# An antibody against a putative Se/S carrier protein

A surface crowded with charges poses a double problem: a binder must cover its few nonpolar groups while accommodating the ions around them. Here the target was a putative Se/S carrier protein-like domain-containing protein from Lentisphaerota, and the site was a helix rich in charged residues, flanked by strands and loops. The binder was an antibody Fv.

Target sequence: MSNKILLTFNSTRDVILAEKECKKNGFECIAVPTPREYSSRCGIALEVPITLKEVVIELMKKTKRPFSYYLKN

Starting binder: VH: EVKLVESGGGLVQPGGSLKLSCATSGFTSTFQIDYWVRQNSEKRLEWVAFILYNGRFKFYADIVKGRFTISRDNAKNTLYLQMSRLKSEDTAMYYCTRETFEDSDDPIFPIDNIDWGQGTLVTVSA VL: DIQMTQTTSSLSASLGDRVTISCRASQDVYNYVNWYQQKPDGTVKLLIFYGDDLQSGVPSRFSGSGSGTDYSLTISNLEQEDIATYFCQQEFGNRQTFGGGTKLEIL

This is the structural model for those sequences.
Amino acid sequence: MSNKILLTFNSTRDVILAEKECKKNGFECIAVPTPREYSSRCGIALEVPITLKEVVIELMKKTKRPFSYYLKN
Amino acid sequence: EVKLVESGGGLVQPGGSLKLSCATSGFTSTFQIDYWVRQNSEKRLEWVAFILYNGRFKFYADIVKGRFTISRDNAKNTLYLQMSRLKSEDTAMYYCTRETFEDSDDPIFPIDNIDWGQGTLVTVSA
Amino acid sequence: DIQMTQTTSSLSASLGDRVTISCRASQDVYNYVNWYQQKPDGTVKLLIFYGDDLQSGVPSRFSGSGSGTDYSLTISNLEQEDIATYFCQQEFGNRQTFGGGTKLEIL
């Protein structure tokens, strides 16, 4: 069972803004190098605990910036 | 008032080394992306490298990879570019830039600014 | 790398005019385009980000537009202080590239 999700973005700016917004809301997140098996234009992604999946995805939707997410082992 | 002040440019022979510094002051946000960008004599701008505020992520243009190292010292509020094995095509005005993300009551991603220094000239000539 | 092309390298206009500066990307950049102003003294500032968002403190006579591969900066009601070189930049992904610049002169 995966205990984390990985969020990918289209720019470094979007990754940093997403990280800042998560931390502003008290959501645990860690910037990581994008693993090779996940498609991304940007080499940096955000790693978030699976327990925060729904709240973080809703937060990212409010930004109106494109993102994708994946279950991570 | 935010400031970015580059220093360390000069005349150097091919194959030589040079270390650029960028002193920063007046910034309140800690979420930062720092860049080195260069402008050649034909006025073309070229991104050289960037580093994130926590220092963990460094990215380089292919033409400088292996020869240049970007770093920052948060205690000294200083960004660096160590340049080695310099070539004539590295001749340019080198700018440091900083993108910042200020806090906002608006839930949409706030966009602050990308601040540029005045530049420091590097000339690589035999 | 994604090439950004500004085919017009120099442009002349009169005070009060409207000018449009074009920038074409070699592939779709999904509005990840910035516009910068470089004054004759070398100072650079951001005008437009994400294709059409106006940076805080920039006069509303500047506007950005475009999508896909074609982007534009429009300057209305030209003023003397608008004498500068204008650069587009893409930031789709983490590898940035700049257009070659368009120098604006006022007659």

All structures and changes in binding came from computation, not experiment. Numbering runs sequentially along each chain, with H: and L: marking the binder's heavy and light chains; target residues have no prefix. Each round was compared with the parent, the best design so far, and its swaps were kept only if they improved on it.

## The light-chain rim and CDR-H2

In round 1, H:F109W with L:Y32R was expected to lower affinity sharply. L:Y32, in CDR-L1, had rested against N10, S11 and D14 and hydrogen-bonded to D14. Arginine gave up these contacts and lay near R65, where repulsion between like charges may have contributed. The backbone hydrogen bond from L:G93 to N10 also disappeared. Neither residue at H:109 touched the target steadily.

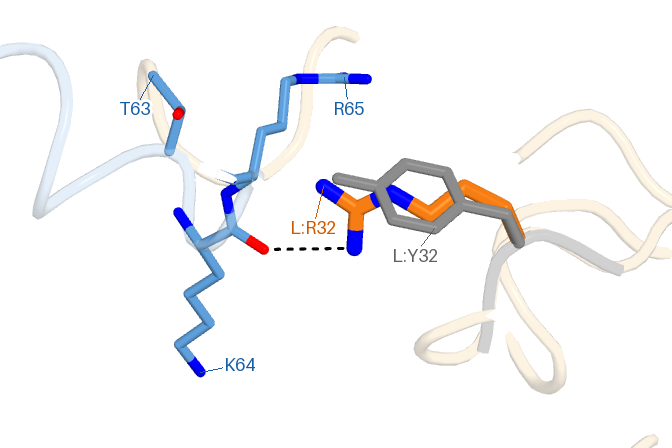
L:Y32R near T63, K64 and R65, with the old binder laid onto the new pose; the old side chain is gray, the new one orange and target residues blue. Each close-up shows one of several predicted models, with close polar atoms joined by dashes; the text follows the consensus of the predictions, so the two can differ.

For L:Y32T with L:F92Q, round 2 predicted essentially unaltered binding. Threonine only grazed N10 and S11, while glutamine in CDR-L3 kept the phenylalanine's contact with R41 but lost N10. Nearby L:Y30 reached both N10 and R41, perhaps compensating. The hydrogen bond to D14 thus appeared dispensable in this setting.

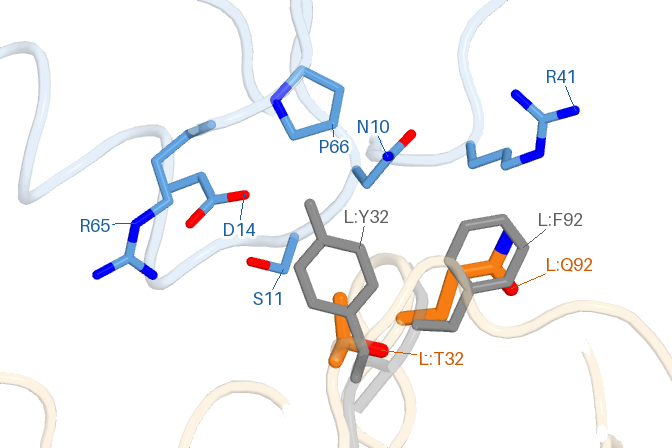
L:Y32T and L:F92Q with N10, S11, D14, R41, R65 and P66.

Adding H:F57L and L:F92W in round 3 was predicted to make binding weaker. Leucine in CDR-H2 met the same strand residues as phenylalanine, A31, V32, P33 and I44, and tryptophan still met N10 and R41. These unchanged partners did not explain the decline, although packing was lost elsewhere, including that of L:Y50 against R65.

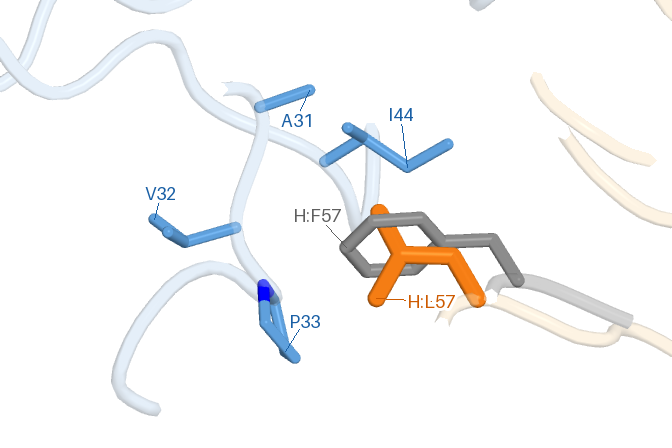
H:F57L beside A31, V32, P33 and I44.

## CDR-H3 and its neighbours

With H:I108A and L:N94D in round 4, the modelled binder held the target more tightly. Isoleucine had only brushed K62; alanine formed a backbone-to-backbone hydrogen bond with it and lay against K64, while H:P107 settled against E21, K62 and T63. The smaller side chain probably let CDR-H3 approach more closely. In CDR-L3, aspartate turned asparagine's glancing contacts into a hydrogen bond to the G43 backbone. Either swap could have supplied the gain, which came despite a lost salt bridge between L:E91 and R13. Both entered the new parent.

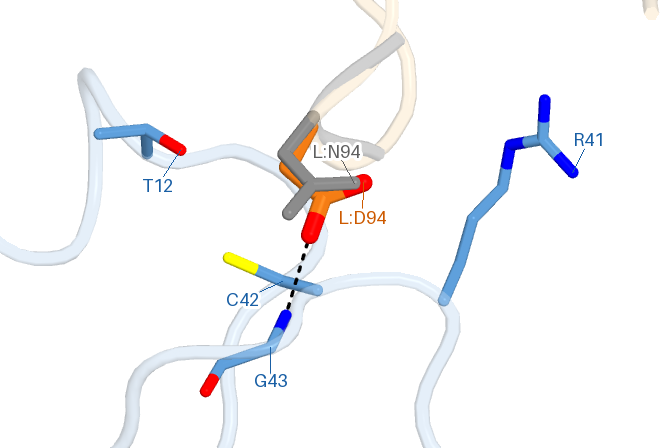
L:N94D among T12, R41, C42 and G43.

The round 5 variant, H:F101R with L:Y32W, behaved in the prediction as a severely compromised binder. H:F101 had covered I16, L17 and the side chains of R13 and K20. Arginine retained only L17 and brought positive charge close to R13 and R65, a likely source of repulsion. The pose shifted, and tryptophan left the tyrosine's site around D14 for K64 and R65.

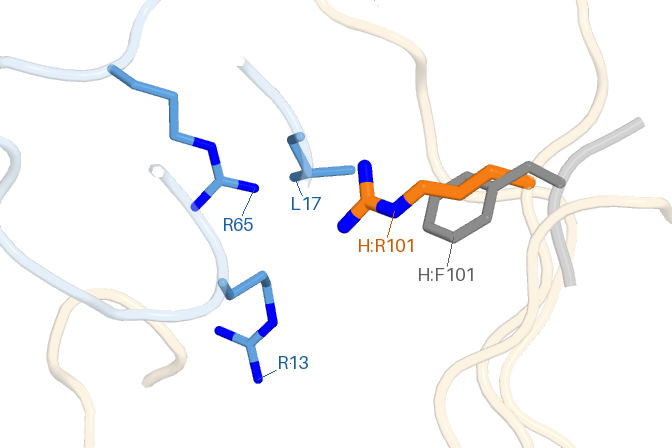
H:F101R with R13, L17 and R65, the old binder laid onto the new pose.

In round 6, H:F101W with H:P107E was expected to leave affinity about intact. Tryptophan covered the same helical patch as phenylalanine, suggesting room for a larger hydrophobic ring. Glutamate lost the proline's contacts, and H:A108 lost its bond to K62. H:D103 gained a salt bridge to K24 but also approached the like-charged E21.

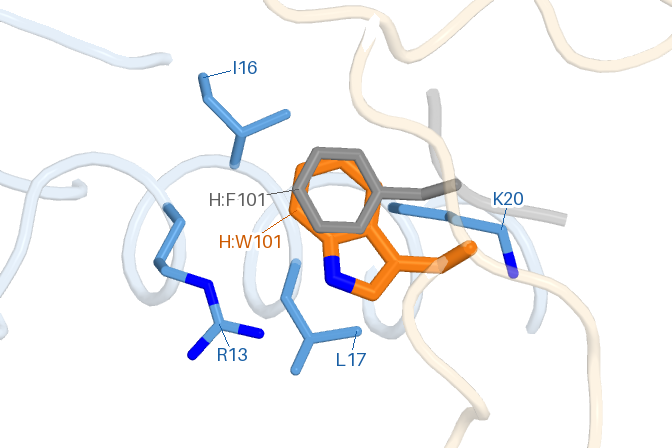
H:F101W against R13, I16, L17 and K20.

The prediction for H:D103Q with L:Y32K in round 7 was impaired binding. Neutral glutamine gave up the aspartate's salt bridge to K20. Lysine formed one with D14 but lost the tyrosine's packing along N10, S11 and D14. Exposed ion pairs compete with water and often yield little, and this new one did not rescue the combination.

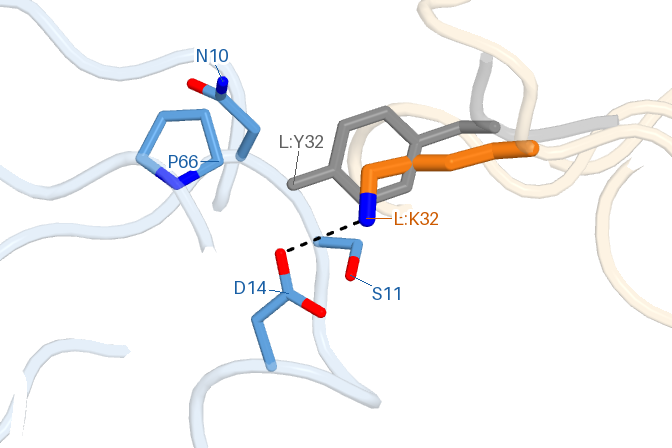
L:Y32K with N10, S11, D14 and P66.

Introducing H:F59Y and H:A108Q in round 8 made little difference to computed binding. Tyrosine lay against I44 as phenylalanine had. Glutamine preserved the contact with K64 and the backbone bond to K62, so alanine's small size was not essential there. L:E91 regained its salt bridge to R13 without an evident overall benefit.

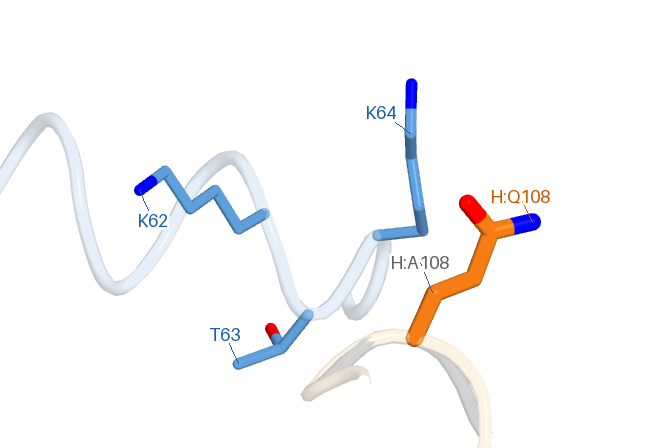
H:A108Q beside K62, T63 and K64.

## Around R13 and I16

Once H:L52I and L:E91D were introduced in round 9, the binder was predicted to bind more tightly. The parent's glutamate had only skimmed N10, S11 and R13, whereas the shorter aspartate formed a salt bridge with R13. H:I111 also closed against that arginine. Isoleucine at H:52 kept I16 but released I44. Better accommodation of R13 was a plausible cause, though the swaps were not separated and other interactions were lost, including salt bridges from H:D112 to R13 and H:D103 to K20. This pair was carried forward.

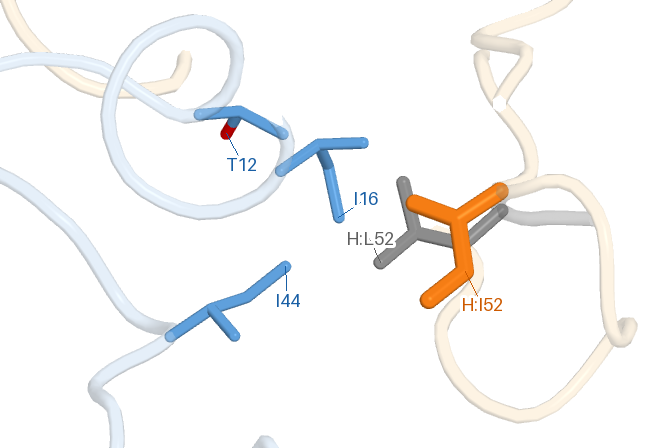
H:L52I with T12, I16 and I44.

The H:F31Y and H:I52T variant of round 10 was modelled as roughly equivalent to its parent. In CDR-H1, tyrosine kept the phenylalanine's contacts with I16, E19 and K20 but lost K23. The smaller, polar threonine made only faint contact with I16. H:Y53 moved against that residue, possibly covering for it.

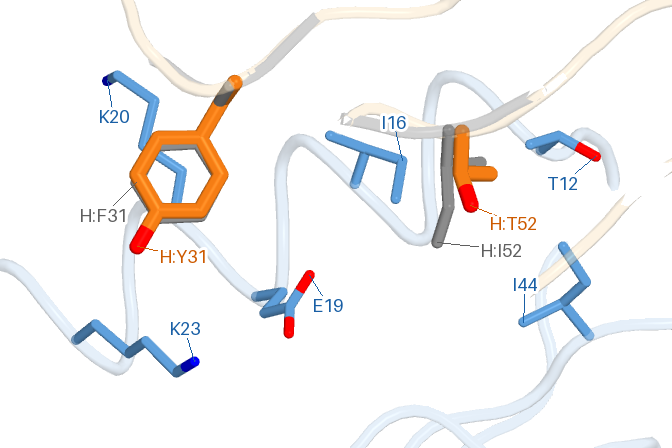
H:F31Y and H:I52T with T12, I16, E19, K20, K23 and I44.

In round 11, H:F101Y with H:D105P was expected to reduce affinity. Tyrosine retained the phenylalanine's partners and added a hydrogen bond to the R13 backbone, but H:I111 lost R13 and H:E102 lost its backbone bond to K20. Proline removed only a marginal contact with K24, though it may also have constrained the loop.

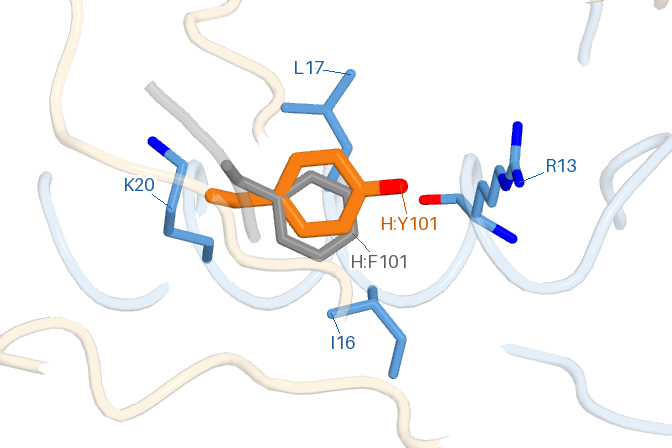
H:F101Y against R13, I16, L17 and K20.

## The aromatic side chains across the helix and loops

Round 12 paired H:F31Y with L:F92Y, and the computed result was largely unchanged binding. H:Y31 again lost only K23. L:Y92 stayed against N10 and R41 and added a backbone hydrogen bond to R41. Both sites apparently tolerated a hydroxyl, with no net gain for the pair.

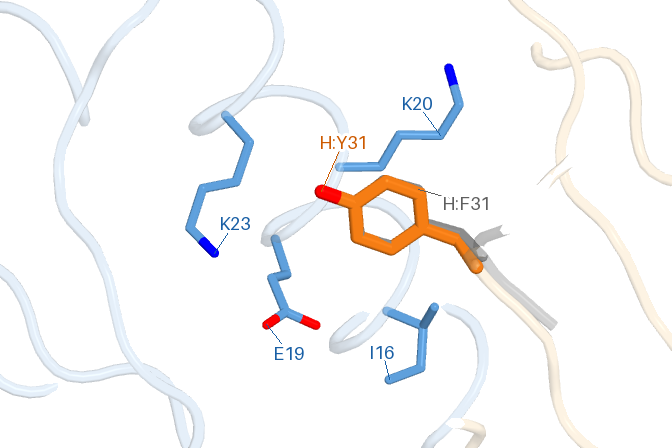
H:F31Y beside I16, E19, K20 and K23.

Combining H:F101Y with L:F92Y in round 13 was predicted to weaken binding. L:Y92 made the same contacts as in round 12, but H:Y101 lost L17, and H:I111 again parted from R13. Since tyrosine at H:101 had now appeared in two weaker variants, suspicion fell on it. With tryptophan tolerated, size alone was an unlikely cause; the hydroxyl may have suited this hydrophobic patch poorly.

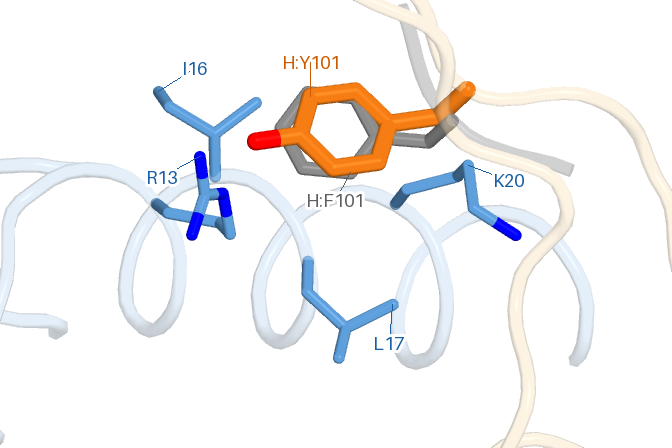
H:F101Y with R13, I16, L17 and K20.

Carrying H:T30K and H:F31Y in round 14, the binder was expected to bind much as before. Neither threonine nor lysine at H:30 engaged the target steadily. H:Y31 lost E19 and K23 but held I16 and K20, suggesting that these were the ring's more important partners.

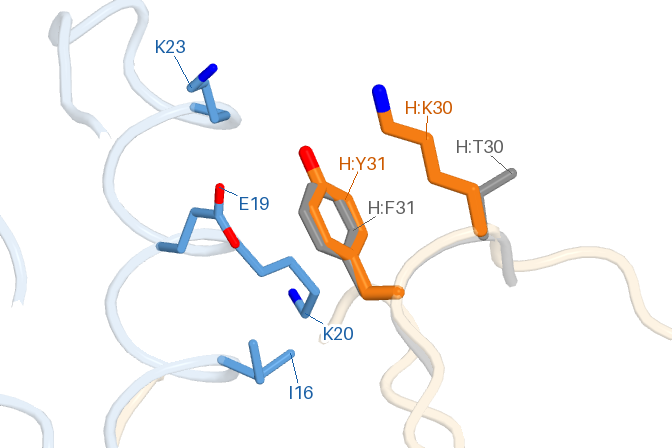
H:F31Y and H:T30K with I16, E19, K20 and K23.

The round 15 variant, L:Y50H with L:F92N, emerged as a poorer binder in the model. Histidine in CDR-L2 lost the tyrosine's contact with R65 and hardly reached R13. Asparagine lost R41 and only grazed N10. Aromatic rings can lie favorably against arginine, and shrinking both probably left this rim poorly covered. Restored salt bridges from H:D103 and H:D112 did not make up the difference.

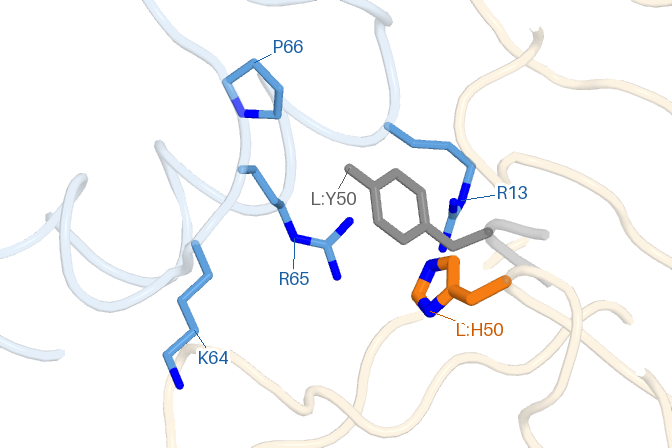
L:Y50H with R13, K64, R65 and P66.

## What the target asks of a binder

The best design was the round 9 variant, carrying H:L52I, H:I108A, L:E91D and L:N94D. It was predicted to bind far better than the starting antibody, with a confidently modelled interface.

Final binder: VH: EVKLVESGGGLVQPGGSLKLSCATSGFTSTFQIDYWVRQNSEKRLEWVAFIIYNGRFKFYADIVKGRFTISRDNAKNTLYLQMSRLKSEDTAMYYCTRETFEDSDDPAFPIDNIDWGQGTLVTVSA VL: DIQMTQTTSSLSASLGDRVTISCRASQDVYNYVNWYQQKPDGTVKLLIFYGDDLQSGVPSRFSGSGSGTDYSLTISNLEQEDIATYFCQQDFGDRQTFGGGTKLEIL

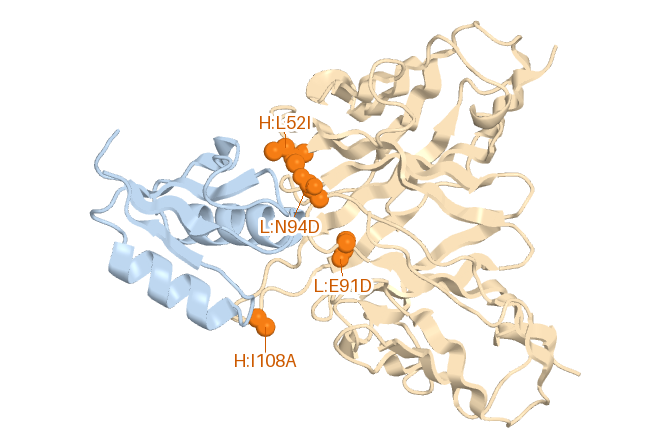
The final complex, with the target pale blue, the binder pale orange and side chains changed from the start as orange spheres.

The predictions favored hydrophobic cover over the helix and acidic partners for R13. H:F101 supplied the central ring, with tryptophan also tolerated, while phenylalanine or tyrosine at H:31 covered I16 and K20. H:I33 and H:I52 surrounded I16, and H:F57 covered the adjoining strands. R13 paired with H:E99 and L:D91, and L:D94 bonded to the G43 backbone. Beside K62, alanine or glutamine served at H:108. At the rim, L:Y32 met D14, L:Y50 covered R65, and phenylalanine, tyrosine or glutamine at L:92 maintained contact with R41.

Because swaps came in pairs, the warnings remained inferences. The predictions argued against arginine or tyrosine at H:101, against positive charge or tryptophan at L:32, and against shrinking L:Y50 and L:F92 together. Leucine at H:57 combined with tryptophan at L:92 also fared poorly. Overall, they favored keeping nonpolar surfaces covered and positive charges away from R13 and R65; an extra hydrogen bond or salt bridge alone did not ensure tighter modelled binding.